The surface this binder covers is part sheet and part helix. Its strands offer aromatic and other nonpolar side chains, with charged groups among them, and its helices add tyrosines and aspartates. It belongs to an ABM domain-containing protein, and the binder is a 125-residue nanobody that reaches it with all three of its binding loops, CDR1, CDR2 and CDR3.

Target sequence: MYVIVWEYEVRAGAAAAFERLYGADGGWAALFRRHPGYLGTELLGDAQAPGRYLTIDRWRSPAEYQACLAAARADYATLDAEGDALTLHERCLGRFRAPD

Starting nanobody: QLQLQESGPGLVKPSETLSLTCTVSGGKVNSRGGYWGWIRQPPGKGLEWIGHIDEFGTTKYNPSLENRVTISVDTSKNQFSLKLSSVTAADTAVYYCARSYDEEEMRSVSYVDYRGQGTLVTVSS

Predicted structure:
Amino acid sequence: MYVIVWEYEVRAGAAAAFERLYGADGGWAALFRRHPGYLGTELLGDAQAPGRYLTIDRWRSPAEYQACLAAARADYATLDAEGDALTLHERCLGRFRAPD
Amino acid sequence: QLQLQESGPGLVKPSETLSLTCTVSGGKVNSRGGYWGWIRQPPGKGLEWIGHIDEFGTTKYNPSLENRVTISVDTSKNQFSLKLSSVTAADTAVYYCARSYDEEEMRSVSYVDYRGQGTLVTVSS
Repeated sequence: MYVIVWEYEVRAGAAAAFERLYGADGGWAALFRRHPGYLGTELLGDAQAPGRYLTIDRWRSPAEYQACLAAARADYATLDAEGDALTLHERCLGRFRAPD
Repeated sequence: QLQLQESGPGLVKPSETLSLTCTVSGGKVNSRGGYWGWIRQPPGKGLEWIGHIDEFGTTKYNPSLENRVTISVDTSKNQFSLKLSSVTAADTAVYYCARSYDEEEMRSVSYVDYRGQGTLVTVSS
């Protein structure tokens, strides 16, 4: 299992829209679910820092994640632009392997 | 709409460092997914991939240039940059910054999803 963790700082007033887009039933999850190897996304809000969030994206393999990016590039770009309007900062915290 | 714009000196002296910046607008330079890269076209020649940086911060460079190339990201300015050291006249080219969601297309310079208008850099004394 391949895990990618993203950190976000969400703009004041944008939390509800951000949670709708980045949550487990949101637009990102809906896009990824159309592609092989997607296992799910968890959205976590920082209990001590309002506006700070993590997403935990789970994939069967790195190759399947990369294939999704290439195959879905137009839809990916659309969601990326939508998310950009909601956040002040985003960064990848890392990519991880989950032992089977 | 994502747009990319190159900036930097158009003239660089031999043996010095070529330094270019790509300013990203309509998107975030460290957003999820994809690759940010530099390509160039020397006069009368085809496009050449210089290198790119992925969403995780991992860089890959053209082996012919890798000892002289640094690509980096400045998230506070929403920019990514190219430094090419020890330049010679052979480094004279139009330089483009680019984004792609497919690493092989970027590396082969067969397709990129977004590309700047390009900036000519001349290496001359």

Residues are numbered sequentially along each chain, not by an antibody scheme. Nothing here is measured: the structures are computed, and each outcome comes from comparing how favorable the predicted interfaces are.

Each candidate is made from the parent, meaning the best design so far, and is judged against it. Every change is in the binder.

## Candidate 1

Q: What does Tyr101→Leu in CDR3 do to the starting design?

A: Predicted affinity decreases sharply. In the parent, the tyrosine ring lies against target Arg73, Tyr76 and Ala77. With leucine, the nanobody cannot be placed reliably on the target, so its new contacts are unknown. A broad, flat ring probably covers this patch in a way that a smaller, branched side chain cannot. Tyr101 stays.

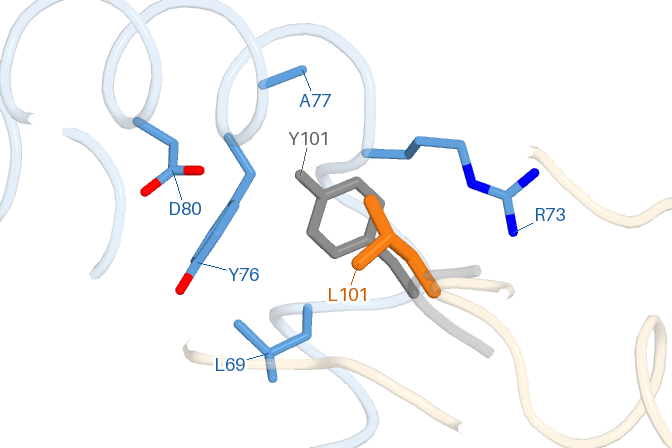
Tyr101→Leu near target Arg73, Tyr76 and Ala77, with the old side chain in gray, the new one in orange and target residues in blue. These views use one predicted model apiece and draw its polar contacts as dashes; some don't hold up in repeat predictions, and the text doesn't count them.

## Candidate 2

Q: How does the design fare with Arg32→Phe in CDR1 and Glu55→Leu in CDR2?

A: Predicted binding is much weaker, and neither change is kept. The parent's Arg32 rests against target Trp6 and Trp28, hydrogen-bonds to Tyr8 and forms a salt bridge with Asp57. Its Glu55 contacts target Trp6 and Tyr65 and hydrogen-bonds to the latter. Nonpolar replacements cannot supply these polar bonds, which may explain the loss, but the new pose is uncertain and the two effects cannot be separated.

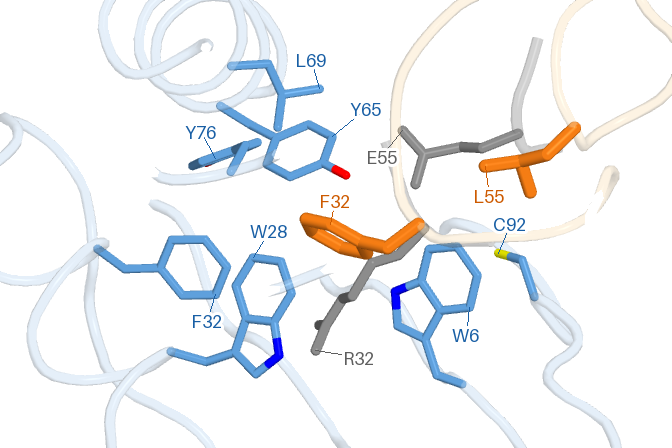
Arg32→Phe and Glu55→Leu among target residues including Trp6, Trp28 and Tyr65.

## Candidate 3

Q: What follows from pairing Ser31→His in CDR1 with Asp54→Trp in CDR2?

A: The modelled interaction gets far weaker, so the parent stands. Binder Ser31 hydrogen-bonds to target Asp80, while binder Asp54 only grazes target Arg95. Both replacements are bulkier and could crowd the interface, although there is no trustworthy pose to show whether either does.

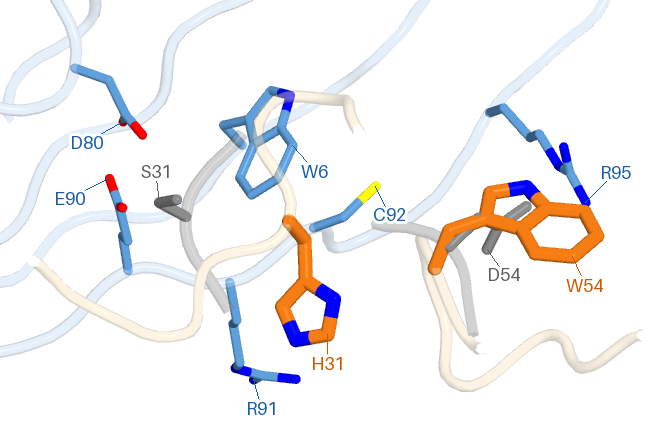
Ser31→His and Asp54→Trp laid onto the parent's pose, near target Asp80, Glu90 and Arg95.

## Candidate 4

Q: What is the effect of Phe56→Ile in CDR2 together with Arg99→Ser in CDR3?

A: This pair decreases predicted affinity and is dropped. The parent's Phe56 sits against Ile4, Cys92 and Arg95 on the target's strands, and its Arg99 forms a salt bridge with target Asp80. Isoleucine offers less surface than the ring, and serine has no charge. Either loss could matter, and the candidate's placement is too uncertain to say more.

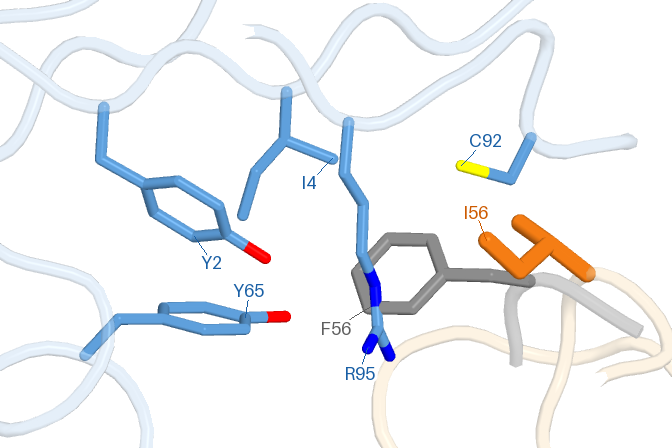
Phe56→Ile beside target Ile4, Cys92 and Arg95.

## Candidate 5

Q: How do Gly33→Met in CDR1 and Glu55→Gln in CDR2 compare with the parent?

A: Predicted binding is weaker, and the parent is retained. Binder Gly33 lies just within reach of target Trp6, Tyr65, Leu69 and Tyr76, where a methionine may lack room. Glutamine keeps roughly the shape of binder Glu55 and could still hydrogen-bond to target Tyr65, but it loses the charge. No dependable pose emerges, and neither change can be singled out.

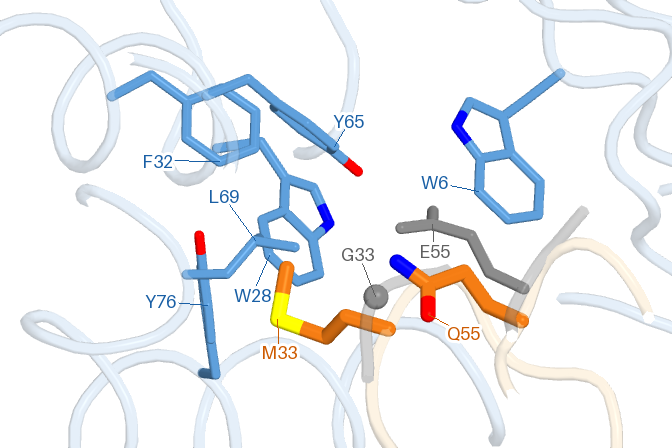
Gly33→Met and Glu55→Gln with target Trp6, Tyr65, Leu69 and Tyr76.

## Candidate 6

Q: What happens with Tyr35→His in CDR1?

A: Predicted affinity is about the same, and the change is not adopted. The tyrosine hydrogen-bonds to target Gln66, which the shorter histidine hardly reaches. Elsewhere, binder Arg32 gains hydrogen bonds to target Thr55 and Glu90, and binder Asp102 gains a salt bridge with target Arg73. The bond to Gln66 may contribute little, or these gains may offset its loss.

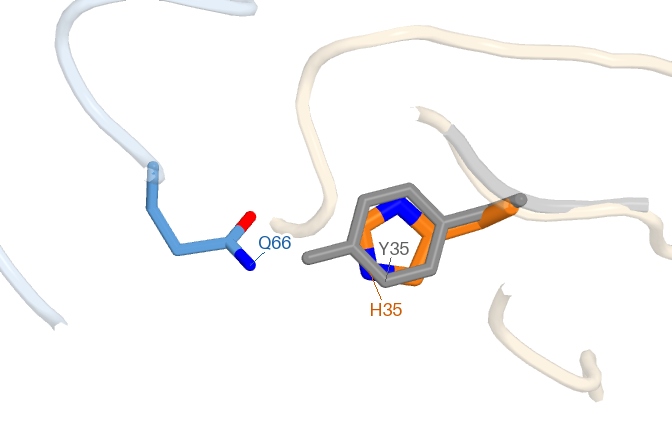
Tyr35→His next to target Gln66.

## Candidate 7

Q: What comes of combining Asn30→Tyr in CDR1 with Asp54→Ala in CDR2?

A: The modelled interaction gets much weaker, and both changes are discarded. The parent's Asn30 hydrogen-bonds to the backbone of target Glu90, whereas its Asp54 has only marginal contact with target Arg95. A large ring may fit poorly so close to the target's backbone. With no reliable pose, however, a cost from losing the aspartate remains possible too.

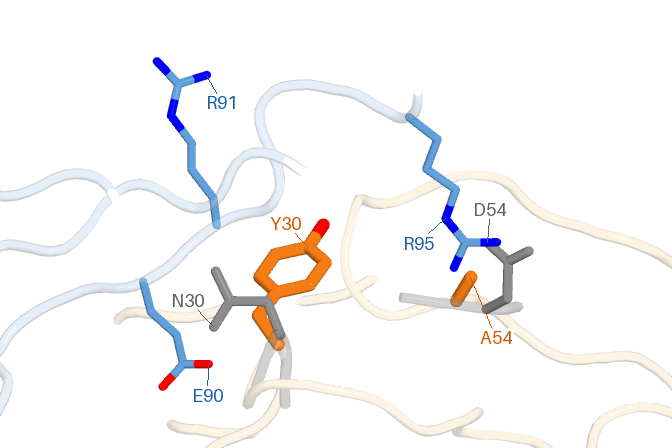
Asn30→Tyr and Asp54→Ala near target Glu90, Arg91 and Arg95.

## Candidate 8

Q: How does Lys28→Ser in CDR1 affect the design?

A: It weakens predicted binding. The lysine stretches along target Asp84, Leu88 and Glu90 and makes hydrogen bonds with Asp84 and Thr87, including to their backbones. Serine is probably too short to span this region, though the candidate has no well-defined pose in which to check. Lys28 is kept.

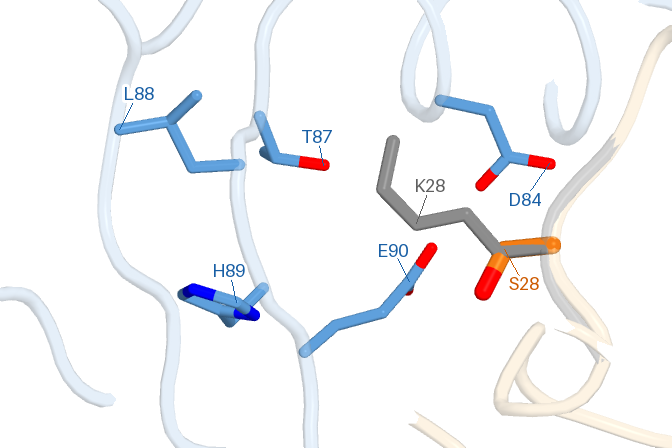
Lys28→Ser alongside target Asp84, Thr87, Leu88 and Glu90.

## Candidate 9

Q: What is the effect of Thr58→Asp in CDR2?

A: Predicted affinity increases. The threonine hydrogen-bonds to target Arg95, and the aspartate forms a salt bridge with the same residue. The gain plausibly comes from setting a negative charge against the positive arginine with little added bulk. This candidate becomes the parent.

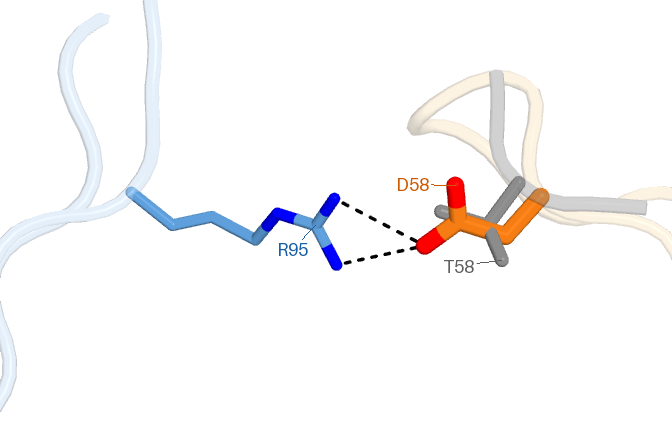
Thr58→Asp next to target Arg95.

## Candidate 10

Q: How does the design fare with Asn30→Ser and Ser31→Thr, both in CDR1?

A: Predicted binding is stronger. Binder Ser30 preserves the hydrogen bond to the backbone of target Glu90. Binder Thr31 keeps the bond to target Asp80, now also nestles against that residue, and adds a hydrogen bond to target Asp84. Meanwhile, binder Arg32 loses its bond to target Tyr8.

Threonine's extra methyl group may add contact and help orient its hydroxyl, but neither change is tested alone, so the credit belongs to the pair. Both join Asp58 in the parent.

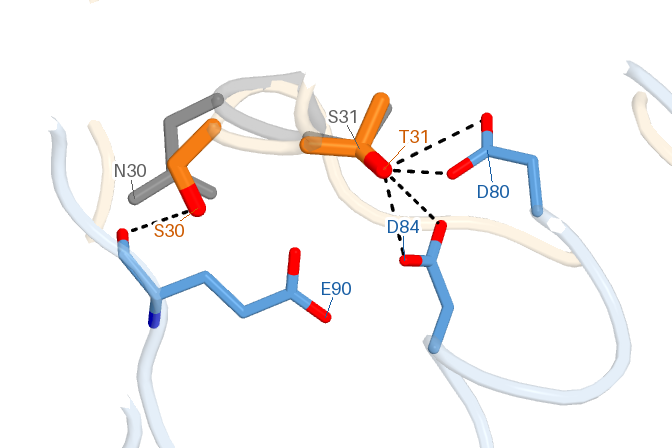
Asn30→Ser and Ser31→Thr with target Asp80, Asp84 and Glu90.

## Candidate 11

Q: What happens with Glu105→Asp in CDR3?

A: The modelled interaction gets stronger, and Asp105 is carried forward. Both acids form a salt bridge with target Arg73, so the contacts alone do not explain the difference. Aspartate is one carbon shorter and may give up less freedom of movement when it pairs with the arginine.

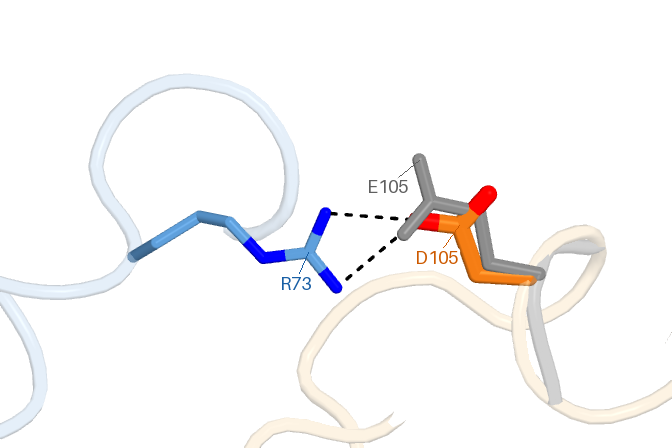
Glu105→Asp beside target Arg73.

## Candidate 12

Q: What does Glu55→Phe in CDR2 do to this parent?

A: Predicted affinity decreases greatly, so Glu55 stays. The ring still touches target Trp6 and reaches Cys92 and Arg95, but it gives up the glutamate's packing and hydrogen bond with target Tyr65. Binder Thr31 also loses its bond to target Asp84, and binder Phe56 its contact with target Ile4. New packing of binder Arg32 against target Tyr22 and Tyr76 apparently does not compensate.

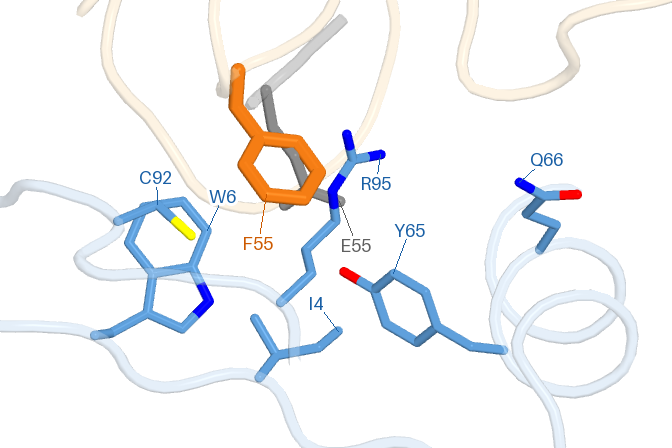
Glu55→Phe among target Trp6, Tyr65, Cys92 and Arg95.

## Candidate 13

Q: How does Glu55→Gly compare with the parent?

A: Predicted binding is far weaker, and the change is set aside. With no side chain, this CDR2 position merely brushes target Trp6 and Cys92 and loses the hydrogen bond to Tyr65. Binder Arg32 and Phe56 pick up contacts, but binder Lys28 loses its packing with target Glu90, and binder Thr31 loses packing with target Asp80 and its bond to Asp84. Since removing the side chain also hurts, bulk alone seems unlikely to be the issue at this position.

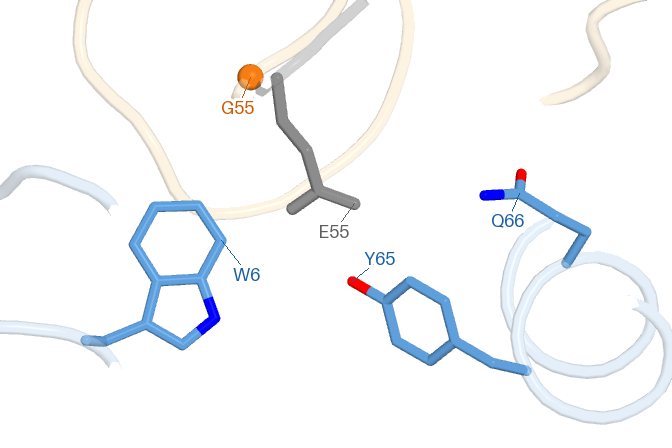
Glu55→Gly near target Trp6, Tyr65 and Gln66.

## Candidate 14

Q: What follows from Glu55→Ile?

A: The modelled interaction gets much weaker, leaving the parent in place. Isoleucine maintains contact with target Trp6 but has no polar group to offer Tyr65. In CDR1, Arg32 gains contacts while Lys28 and Thr31 suffer the same losses as with glycine. Nonpolar contact with the tryptophan appears insufficient without the glutamate's polar end.

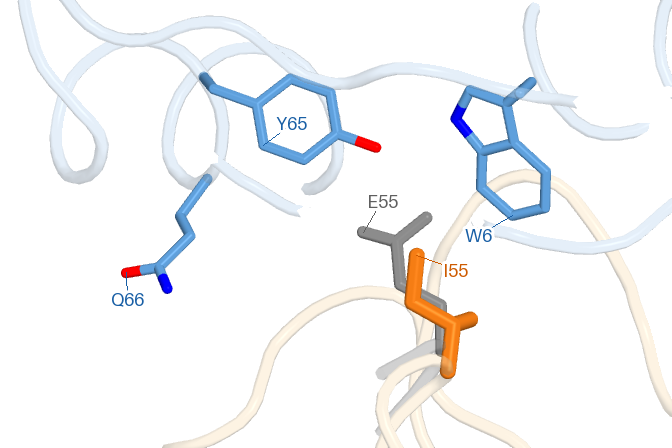
Glu55→Ile with target Trp6, Tyr65 and Gln66.

## Candidate 15

Q: How does Tyr111→Phe in CDR3 affect the design?

A: Predicted affinity is essentially unchanged. Either ring lies against target Arg73, which suggests that the tyrosine's hydroxyl adds little to this contact. The parent keeps Tyr111.

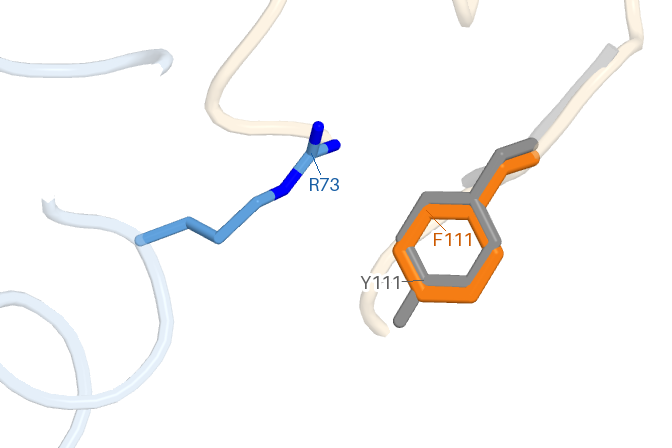
Tyr111→Phe next to target Arg73.

## Candidate 16

Q: What is the effect of Asp105→Asn in CDR3?

A: Predicted binding weakens, and Asp105 is retained. The salt bridge with target Arg73 gives way to a glancing contact. New hydrogen bonds, from binder Thr31 to target Glu90 and from binder Tyr101 to target Asp80, do not appear to make up for it. Because asparagine is nearly the same size as aspartate, the comparison points to the negative charge as the useful feature.

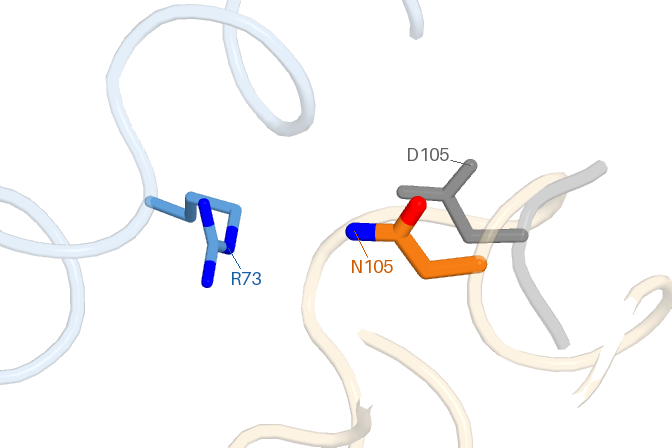
Asp105→Asn beside target Arg73.

## Candidate 17

Q: What happens with Asp102→Met in CDR3?

A: There is a large decrease in predicted affinity, and the change is dropped. Both side chains rest on target Ala70, so the local contacts do not account for it. Over in CDR1, Lys28 trades its backbone hydrogen bond to target Asp84 for a salt bridge, and Thr31 loses its bond to that residue. The cost may therefore be indirect.

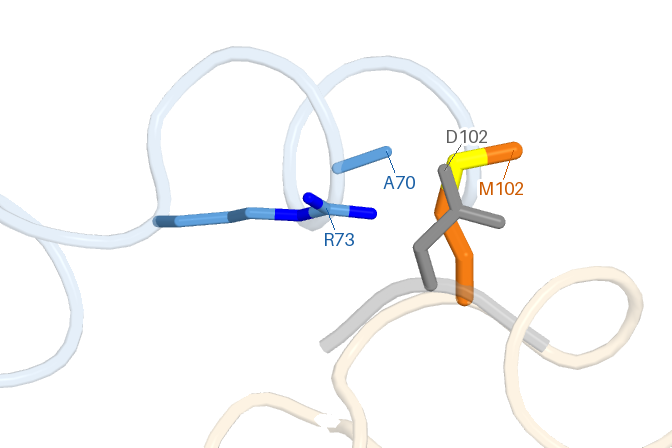
Asp102→Met near target Ala70 and Arg73.

## Candidate 18

Q: What comes of pairing Gly33→Tyr in CDR1 with Tyr111→Leu in CDR3?

A: Predicted binding is much weaker, and neither change is kept. The parent's Gly33 sits near target Tyr65, Leu69 and Tyr76, and its Tyr111 lies against target Arg73. The candidate has no credible pose. Crowding at binder position 33 would fit both this result and Candidate 5, but each includes another change, and here the loss of the ring at 111 may also count.

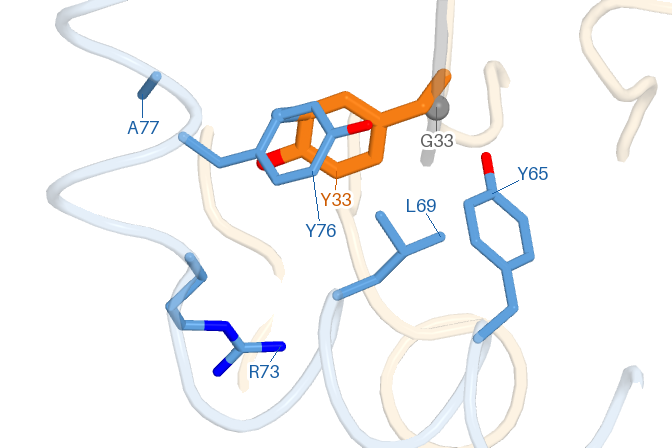
Gly33→Tyr among target Tyr65, Leu69, Arg73 and Tyr76.

## Candidate 19

Q: How does the design fare with Ser30→Gly in CDR1 and Glu55→Phe in CDR2?

A: The modelled interaction gets far weaker, so the parent stands. Glycine loses the serine's hydrogen bond to the backbone of target Glu90. The phenylalanine touches target Trp6, Tyr65 and Cys92 but makes no hydrogen bond to Tyr65. Binder Arg32 gains hydrogen bonds, while binder Lys28 and Thr31 lose contacts. Glu55→Phe is already very costly alone, so the glycine's own effect is unclear.

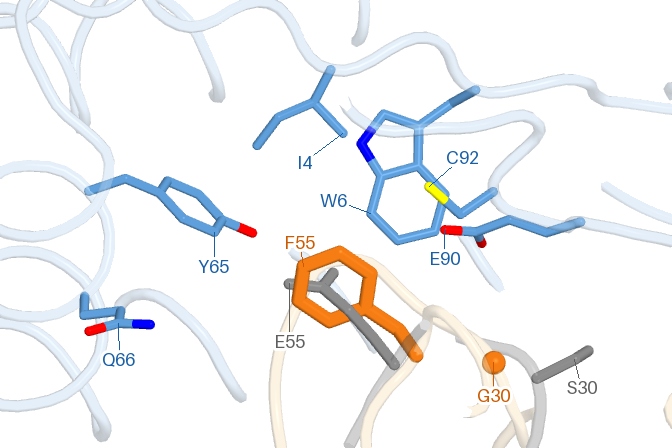
Ser30→Gly and Glu55→Phe with target Trp6, Tyr65, Glu90 and Cys92.

## The resulting design

The best design in the series is Candidate 11, which carries Asn30→Ser, Ser31→Thr, Thr58→Asp and Glu105→Asp. Its predicted binding is much stronger than that of the starting nanobody, and its interface is modelled with confidence.

Its sequence: QLQLQESGPGLVKPSETLSLTCTVSGGKVSTRGGYWGWIRQPPGKGLEWIGHIDEFGDTKYNPSLENRVTISVDTSKNQFSLKLSSVTAADTAVYYCARSYDEEDMRSVSYVDYRGQGTLVTVSS

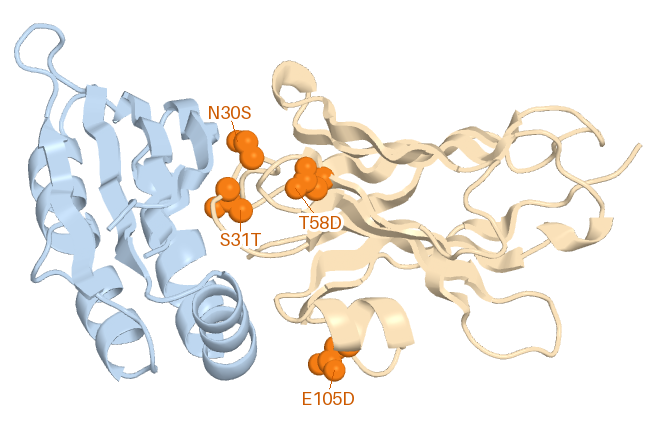
The whole final complex, with the target in pale blue, the binder in pale orange and the side chains that differ from the start as orange spheres.

## What this target wants from a binder

The predictions favor acidic side chains opposite the target's arginines: aspartate at binder position 58 for Arg95, and aspartate at 105, ahead of glutamate or asparagine, for Arg73. Near Arg73 they also favor the binder's Tyr101 over leucine and Asp102 over methionine. Binder position 111 accepts tyrosine or phenylalanine, and position 35 tyrosine or histidine.

In CDR1, they favor a long lysine at 28 and the small hydroxyl-bearing pair Ser30 and Thr31, which together engage target Asp80, Asp84, Thr87 and Glu90. In CDR2, they favor glutamate at 55, where it both lies against target Trp6 and hydrogen-bonds to Tyr65. The binder's Arg32, Gly33, Phe56 and Arg99 also look worth keeping, though the evidence for each comes only from paired changes.

The predictions argue against glycine or nonpolar side chains at binder position 55 and, less certainly, against large ones at 30, 31, 33 and 54. Even where this target's surface is aromatic, they favor a side chain that can meet its polar groups as well as cover its rings.